User: The target is a bacterial addiction module antitoxin.

Target sequence: MTCYKVELKKSAEKSLLKLPKPVIAKVIDLLQGLVHEPRPSGCKKLTGSTNTYRIRTGDYRVVYSIFDDVLVIDVIKIGHRKEIYKY

Starting nanobody, numbered sequentially along the chain: QLQLVESGGGLVQAGGSLRLSCTASGRGLSMGWFRQGPGKEREFVARIYIKLDYAVYADSVKGRFTISRDNAKNTLYLQMNSLKSEDTAVYYCAATTGRYIYIEEGQASWGKGTRVTVSS

The two are predicted to dock like this:
């Protein structure tokens, strides 16, 4: 079973700390799912990228990059859909 | 490298309680408790994401175990109530390194463990 290491960039962490607590719980649960399934149902590859995806929970988006060669997921952005339009 | 030292293990009757402590030289993004029972693989018990003060528990311990932290002493705790024979294990404290958020799938520092035996 392939397992990915999940890293959280400082900017994404700062955004996560500002979210409502119920949303934080949902985002953390979503990120844990990426460990075993980096491309879950409902994820969308960003146009023009080779390895960057977004996935959502409610009105919130999580943007992450997959590095299959080293089994790493880098979480780069978390925020409300109205605040991160291009994702 | 973080230094992690567990204490508080021992022999306890089923239904009893124990409090485990983990003294750490620092912290990661996450810290947690894992356990390894006889003849079993090491398994997740509880994790706390430090800055969020947010805890996640294995289903088998929800409602019985509580993870907490004393920031001033840099000490992680596991309060174990309503203990069952299946809770018998060596309990390990762990902390993530770098920017990893999950101990089991990332790089982490581990303690040597403390043994808990629950007699029926």
């Amino acid at each position: 079973m392939t397992c990915y290491k999940v890293e959280l960039k400082k900017s994404a962490e700062k955004s996560l700390l500002k979210l409502p607590k119920p949303v934080i719980a949902k985002v953390i649960d979503l990120l844990q799912g990426l460990v075993h399934e980096p491309r879950p149902s409902g994820c969308k590859k960003l146009t023009g990228s080779t390895n960057t995806y977004r996935i959502r929970t409610g009105d919130y988006r999580v943007v992450y990059s997959i590095f299959d060669d080293v089994l790493v997921i880098d979480v780069i952005k978390i925020g409300h859909r109205k605040e991160i339009y291009k994702y | 490298q973080l230094q992690l030292v567990e204490s508080g293990g021992g022999l306890v009757q089923a239904g009893g309680s124990l409090r485990l402590s983990c003294t750490a030289s620092g912290r990661g993004l996450s810290m947690g408790w894992f356990r390894q029972g006889p003849g079993k693989e090491r398994e997740f018990v509880a994790r706390i994401y430090i800055k969020l003060d947010y805890a996640v528990y294995a289903d088998s311990v929800k409602g019985r175990f509580t993870i907490s932290r004393d920031n001033a002493k840099n000490t992680l705790y596991l309060q174990m109530n309503s203990l069952k024979s299946e809770d018998t294990a060596v309990y390990y404290c762990a902390a993530t390194t770098g920017r990893y958020i999950y101990i089991e799938e990332g790089q982490a520092s581990w303690g040597k463990g403390t043994r808990v035996t629950v007699s029926s």

None of these binders has been made or tested, so all structures and binding effects are predictions.

What does G106Y do to the binder?

Advisor: Gly106 only grazes the target's Lys5. With tyrosine there, the modelled interaction gets weaker. The new ring rests against Lys5, but the binder's Tyr102 loses its packing on target Val6 and Leu31 and its hydrogen bond to the Ile28 backbone. The added bulk may shift the neighboring part of the loop. Glycine stays.

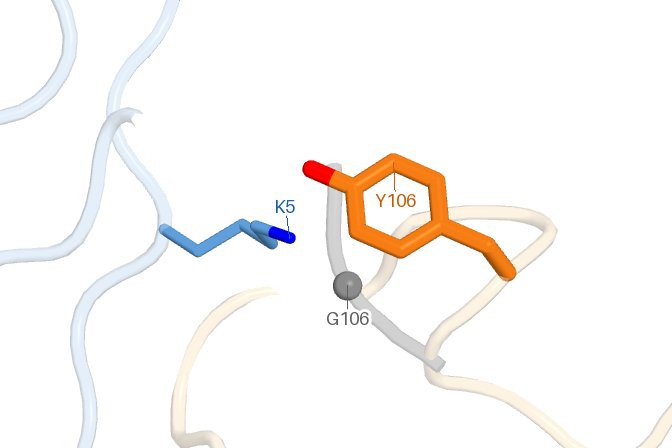
G106Y near target Lys5, with the old binder laid onto the new pose, the old side chain in gray, the new one in orange and target residues in blue. These views use one predicted model apiece and draw its polar contacts as dashes; the text goes by what most predictions agree on, which may be fewer bonds.

User: What about E104T?

Advisor: Glu104 has no consistent contact with the target in the starting design. The mutant is about equal by the score. Threonine finds no partner either, which may explain the indifference, although the binder's Lys51 adds packing against target Glu13. The starting sequence remains the best design so far.

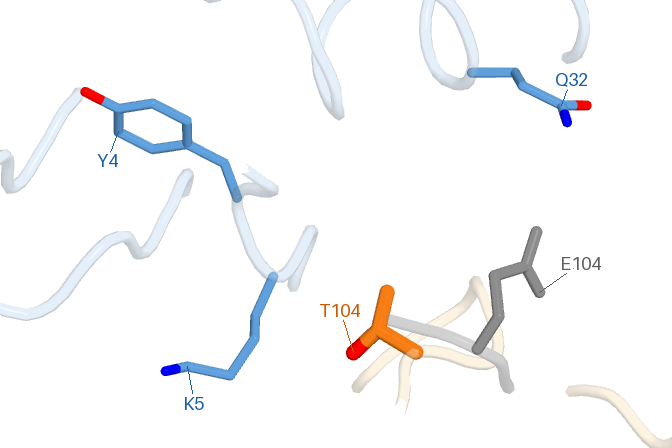
E104T beside target Tyr4, Lys5 and Gln32.

User: How does R99M fare?

Advisor: Arg99 forms a salt bridge with the target's Glu13, lies against Lys10, and hydrogen bonds to the Leu8 backbone through both its main chain and its side chain. The mutant is a far poorer predicted binder and is dropped. It cannot be placed reliably on the target. Methionine is long and flexible but lacks arginine's charge and side-chain hydrogen bond donors, so an anchor is probably lost.

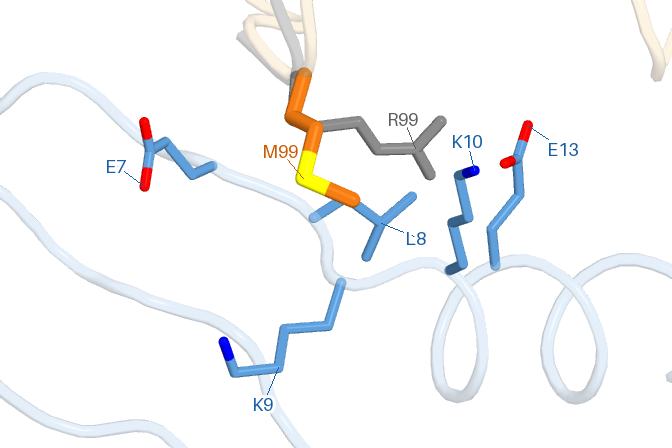
R99M laid onto the earlier design's pose, with target Leu8, Lys10 and Glu13.

User: And Y49N?

Advisor: Tyr49 makes no lasting contact with the target at this stage. Asparagine is predicted to diminish binding sharply, and no trustworthy arrangement of the complex emerges. Direct contacts do not explain this, but the ring may support the binder's own loops. Tyrosine is kept.

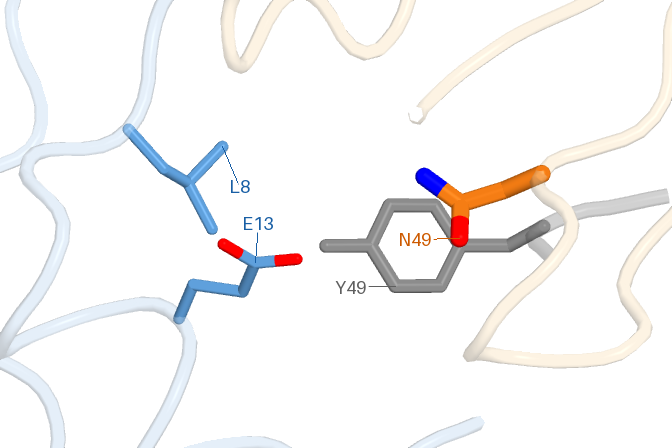
Y49N with target Leu8 and Glu13.

User: What happens with Q107S?

Advisor: Gln107 has no stable partner on the target. With serine, the modelled interaction gets much stronger. Ser107 settles against the target's Lys5, a strand residue, and the binder's Glu104 now reaches target Val35. A shorter side chain plausibly lets this stretch of the loop sit closer. This mutant becomes the best design so far.

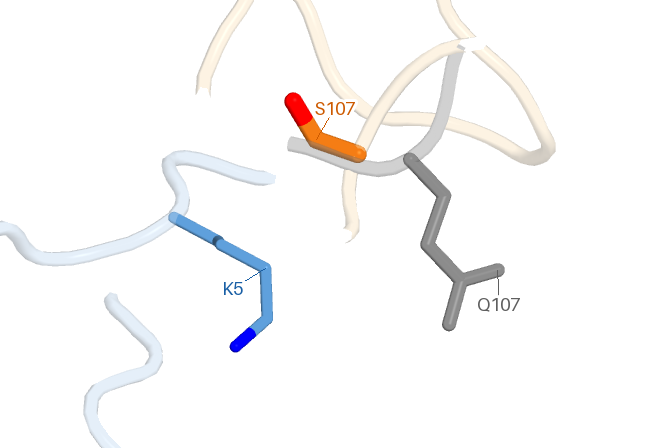
Q107S next to target Lys5.

User: With Ser107 in place, what does Y102G do?

Advisor: Tyr102 lies against the target's Val6, Leu31, Gln32 and Val35, and hydrogen bonds to the backbone of Ile28 and Gln32. The mutant is far inferior by the score and is set aside. Glycine merely brushes Gln32. The binder's Leu29 gains contact with target Glu13, and its Tyr49 bonds to Gln32, but its Arg99 loses the salt bridge to Glu13. In this background, removing the ring seems to disturb the interface well beyond the replaced residue.

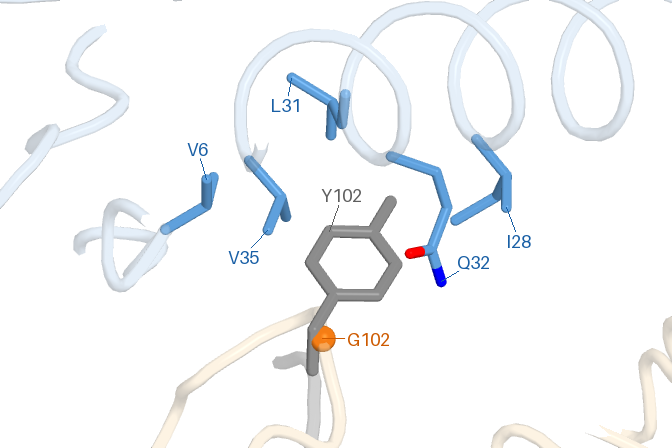
Y102G among target Val6, Ile28, Leu31, Gln32 and Val35.

User: What does E104T do in the design carrying Ser107?

Advisor: Here Glu104 rests on the target's Val35. The replacement is predicted to boost binding. Thr104 sits against target Cys3, and a compact, uncharged side chain may suit that rather nonpolar patch better than glutamate. The same replacement makes no real difference in the starting design, which suggests that Ser107 brings this position within reach. E104T is carried forward with Q107S.

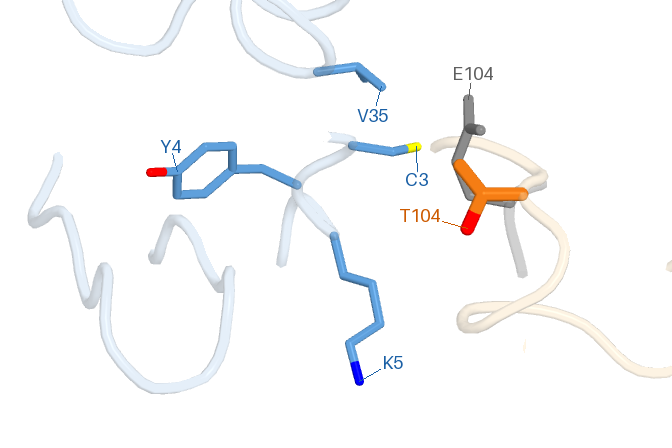
E104T with target Cys3, Tyr4, Lys5 and Val35.

User: How about Y100I?

Advisor: Tyr100 spans Lys5 and Glu7 on the target's strand. Isoleucine makes this a much poorer predicted binder. It keeps only the Glu7 contact, while the binder's Arg99 comes away from Glu7 and its Thr104 from target Cys3. A broad ring probably covers the long lysine and glutamate side chains in a way that a short, branched residue cannot. Tyr100 stays.

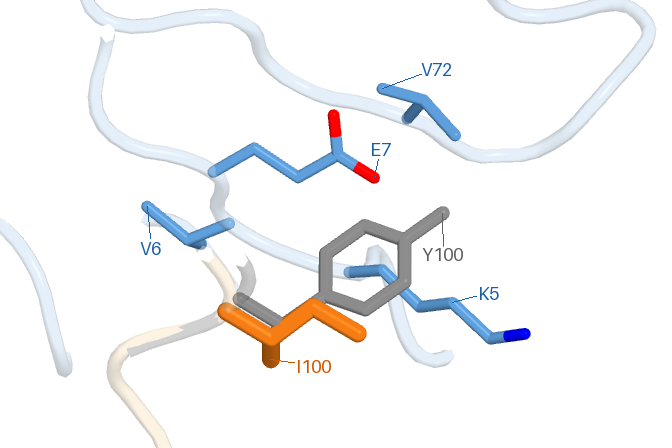
Y100I facing target Lys5, Val6, Glu7 and Val72.

User: What is the effect of R99L?

Advisor: In the best design so far, Arg99 touches target Glu7 and Lys10, bonds to the Leu8 backbone and pairs with Glu13. The modelled interaction gets far weaker with leucine, and the mutant has no dependable placement. As with methionine, the likely reason is that a nonpolar side chain cannot supply the salt bridge or side-chain hydrogen bond. Arginine is retained.

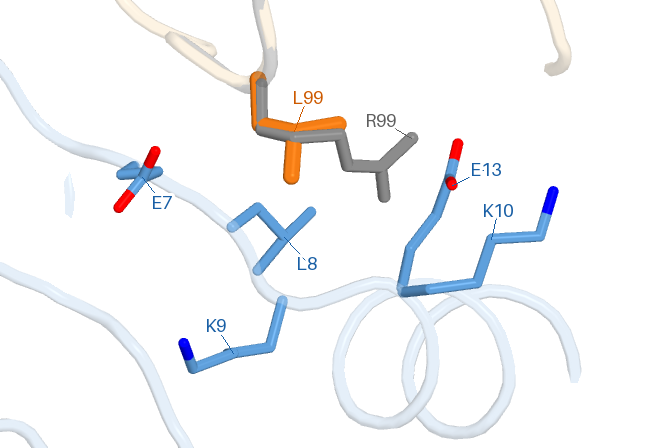
R99L laid onto the earlier design's pose, near target Glu7, Leu8, Lys10 and Glu13.

User: What comes of Y49V?

Advisor: Tyr49 now leans on Ile28 in a target helix. Valine is inferior by the score and is not kept. It has no persistent target contact, so it is probably too short to stand in for the ring. Together with the asparagine result, this suggests that size or aromatic shape matters here.

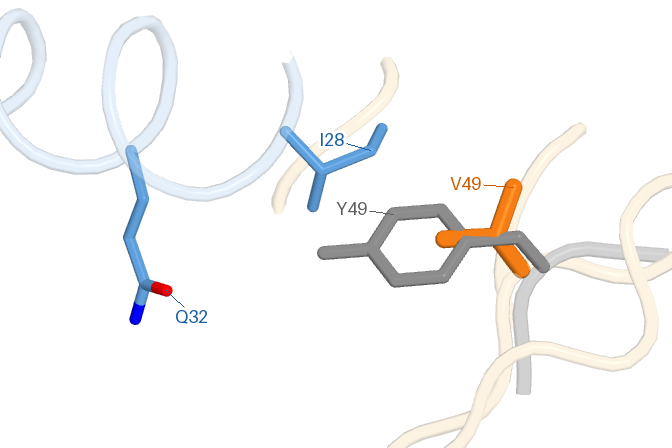
Y49V near target Ile28 and Gln32.

User: And L29F?

Advisor: The binder's Leu29 sits against the target's Leu8. Phenylalanine is predicted to diminish binding. It keeps that contact and reaches target Glu13, while the binder's Arg99 and Ile101 both gain packing on Leu8. These added contacts do not account for the loss, though a bulky ring beside charged Glu13 could be unfavorable. Leucine remains.

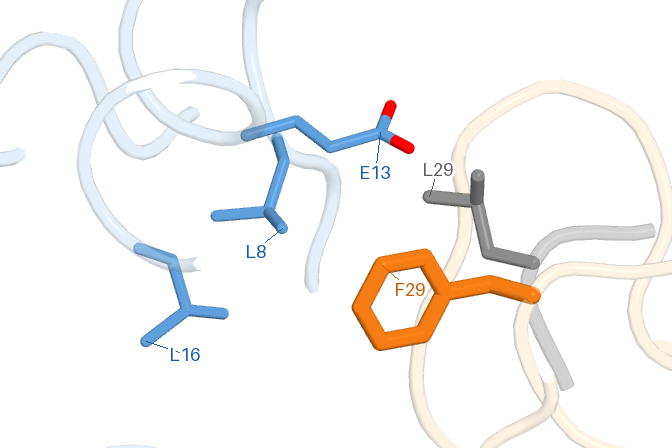
L29F with target Leu8, Glu13 and Leu16.

User: What does Y102G do now that Thr104 is present?

Advisor: Tyr102 contacts target Val6, Ile28, Leu31, Gln32 and Val35, still bonding to the backbone of Ile28 and Gln32. Predicted binding is essentially unchanged. Glycine only skims Val6, Gln32 and Val35, but the binder's Arg47 now packs against Gln32, and its Tyr54 touches and hydrogen bonds to target Asp29. The binder's Lys51 leaves target Leu17. The new contacts may compensate, and this time the Arg99 salt bridge survives. The need for the ring thus appears to depend on its surroundings. With no gain, the replacement is not adopted.

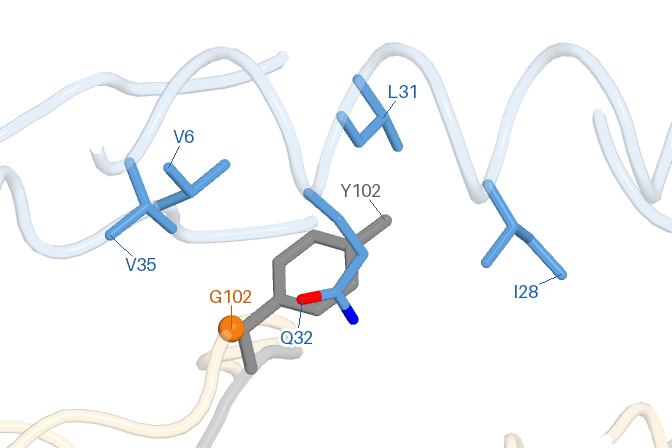
Y102G with target Val6, Ile28, Leu31, Gln32 and Val35.

User: How does Y54F compare?

Advisor: Tyr54 rests on Ala25 and Ile28 of the target's helix. The score puts the mutant about level with the best design so far. Phenylalanine holds on to Ala25 but not Ile28, suggesting that the hydroxyl contributes little. Tyrosine stays in place.

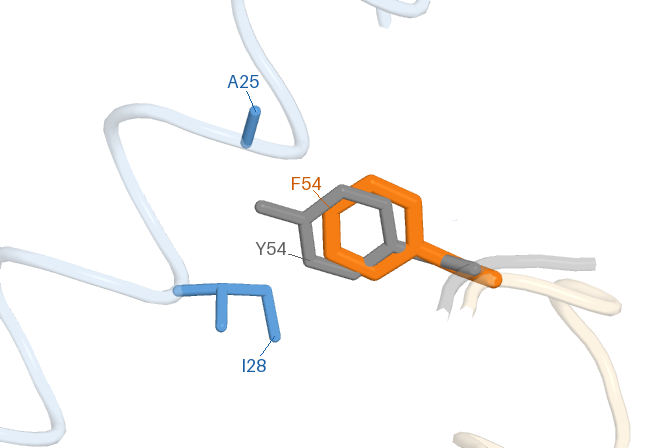
Y54F beside target Ala25 and Ile28.

User: What about R47N/Y102A together?

Advisor: Arg47 hydrogen bonds to the target's Gln32, and Tyr102 has its broad contact with target Val6 and the helix from Ile28 to Val35. The double mutant is a better predicted binder. Asn47 has no regular target contact, and Ala102 lightly touches Val6, Gln32 and Val35. The binder's Tyr49 now bonds to Gln32 and its Thr104 reaches Val35, while its Lys51 loses contact with target Leu17. Smaller side chains may give their neighbors room to settle, but neither replacement can be credited alone. Both join the best design so far.

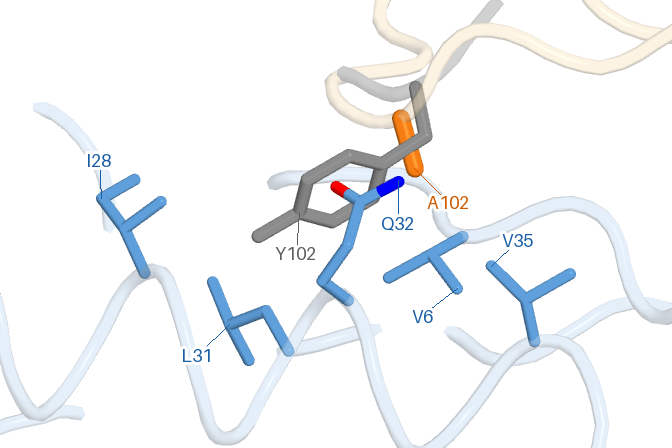
Y102A among target Val6, Ile28, Leu31, Gln32 and Val35.

User: What happens with D53L/R99Y?

Advisor: Asp53 just brushes the target's Lys21, while Arg99 engages target Glu7, Leu8, Lys10 and Glu13. The modelled interaction gets weaker. Leu53 finds no steady partner, and Tyr99 keeps only the main-chain hydrogen bond with Leu8. Elsewhere, the binder's Lys51 and Ile101 gain packing on target Leu17 and Leu8, respectively. Losing arginine's polar contacts is a plausible cause, given the other mutants at position 99, but the two effects cannot be separated. Neither replacement is kept.

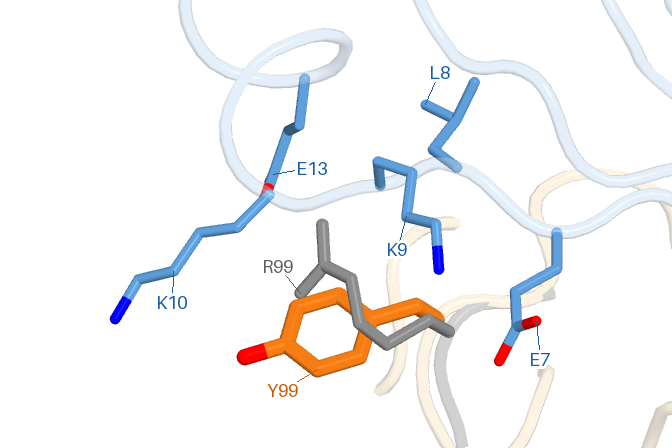
R99Y with target Glu7, Leu8, Lys10 and Glu13.

User: And Y100S?

Advisor: Tyr100 still covers target Lys5 and Glu7. Serine gives a poorer predicted binder and is discarded. It makes only glancing contact with Lys5, Val6 and Glu7, and the binder's Arg99 loses both its contact with target Lys10 and its salt bridge. The binder's Arg99 and Ile101 gain packing on target Leu8, and its Gly106 backbone bonds to Lys5, apparently without making up the difference. The ring may help hold the neighboring arginine in position.

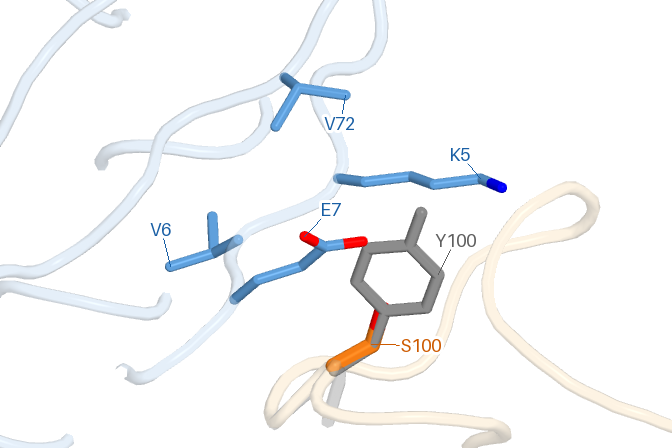
Y100S facing target Lys5, Val6, Glu7 and Val72.

User: What does Y100W do?

Advisor: This replaces the same tyrosine lying across target Lys5 and Glu7. The modelled interaction holds about steady. Tryptophan preserves both contacts and extends to target Val6 and Val72, and the binder's Ile101 picks up target Leu8. Set beside isoleucine and serine, this suggests that an aromatic face is what counts, with no clear reward for a larger one. Tyrosine is retained.

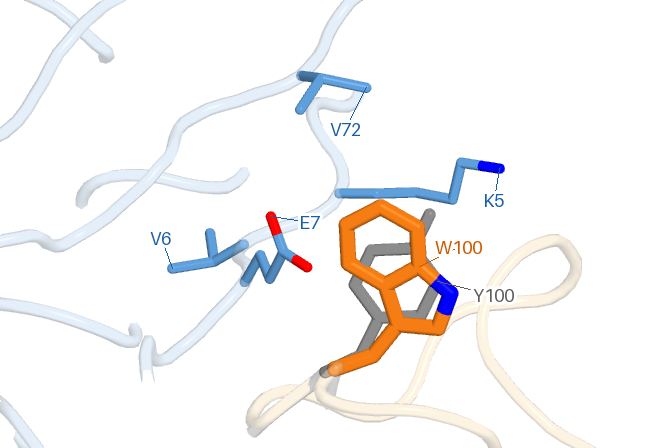
Y100W with target Lys5, Val6, Glu7 and Val72.

User: How does D53N fare?

Advisor: Asp53 has only marginal contact with the target's Lys21. The mutant is a comparable predicted binder. Asparagine makes no sustained contact, so the negative charge at this edge of the interface probably matters little. The best design so far is unchanged.

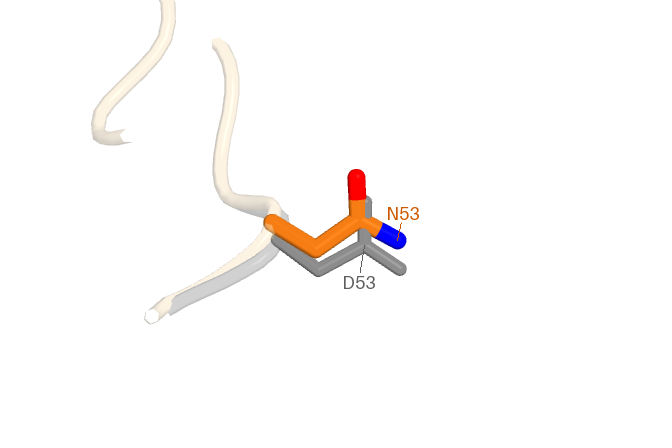
D53N, with no target residue near enough to be drawn.

User: What about K51R?

Advisor: Lys51 forms a salt bridge with the target's Glu13. Arginine is predicted to leave binding much as it is. It preserves the bridge and adds packing on target Glu13 and Leu17, while the binder's Ile101 gains contact with target Leu8. The positive charge seems to be the useful feature, and either residue supplies it. Lysine stays.

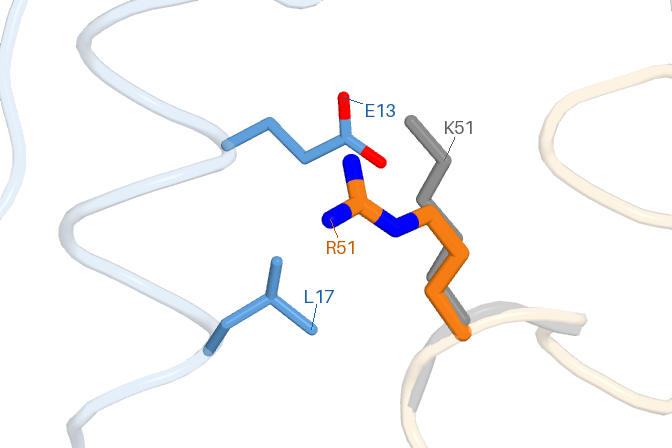
K51R beside target Glu13 and Leu17.

User: Which design is best overall?

Advisor: It is the one carrying R47N/Y102A/E104T/Q107S, a far better predicted binder than the starting nanobody, with a confidently modelled interface.

Its sequence is: QLQLVESGGGLVQAGGSLRLSCTASGRGLSMGWFRQGPGKEREFVANIYIKLDYAVYADSVKGRFTISRDNAKNTLYLQMNSLKSEDTAVYYCAATTGRYIAITEGSASWGKGTRVTVSS

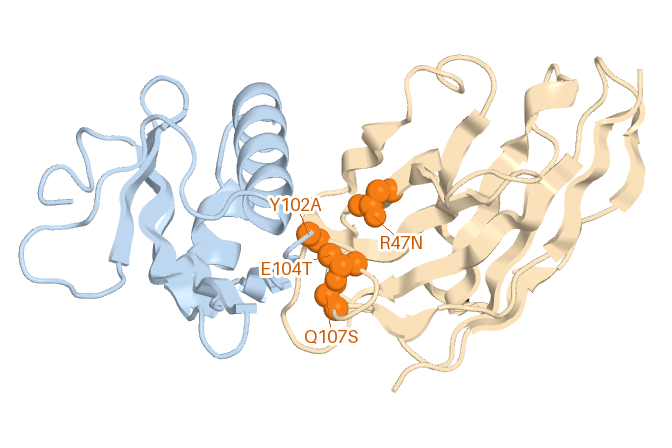
The whole final complex, with the target in pale blue, the binder in pale orange and the side chains that differ from the start as orange spheres.

User: What does this target want from a binder?

Advisor: The predictions favor a loop that runs along the target's strand, with the main chains of the binder's Arg99 and Ile101 hydrogen bonded to target Leu8 and Val6. They favor arginine at position 99, where it also pairs with target Glu13, and an aromatic ring at 100 over target Lys5 and Glu7. Either lysine or arginine at 51 offers Glu13 another positive partner.

Against the target's helices, the modelled contacts are mostly nonpolar. The binder's Leu52, which no mutant varies, meets target Leu16, Leu17, Ile24 and Ile28. Tyrosine is preferred at binder position 49, beside target Ile28 and Gln32, while tyrosine or phenylalanine serves at 54.

Further along the strand-binding loop, the predictions favor small side chains: serine at 107, threonine at 104 once that serine is present, and glycine over tyrosine at 106. Alanine at 102 is favored together with asparagine at 47, although removing that ring is costly in the design with Ser107 and Glu104.

The predictions argue against nonpolar replacements for Arg99, smaller nonaromatic residues at 49 or 100, and bulky rings at 29 or 106. Extra contacts alone do not ensure stronger predicted binding, so each replacement is best judged in the design that will carry it.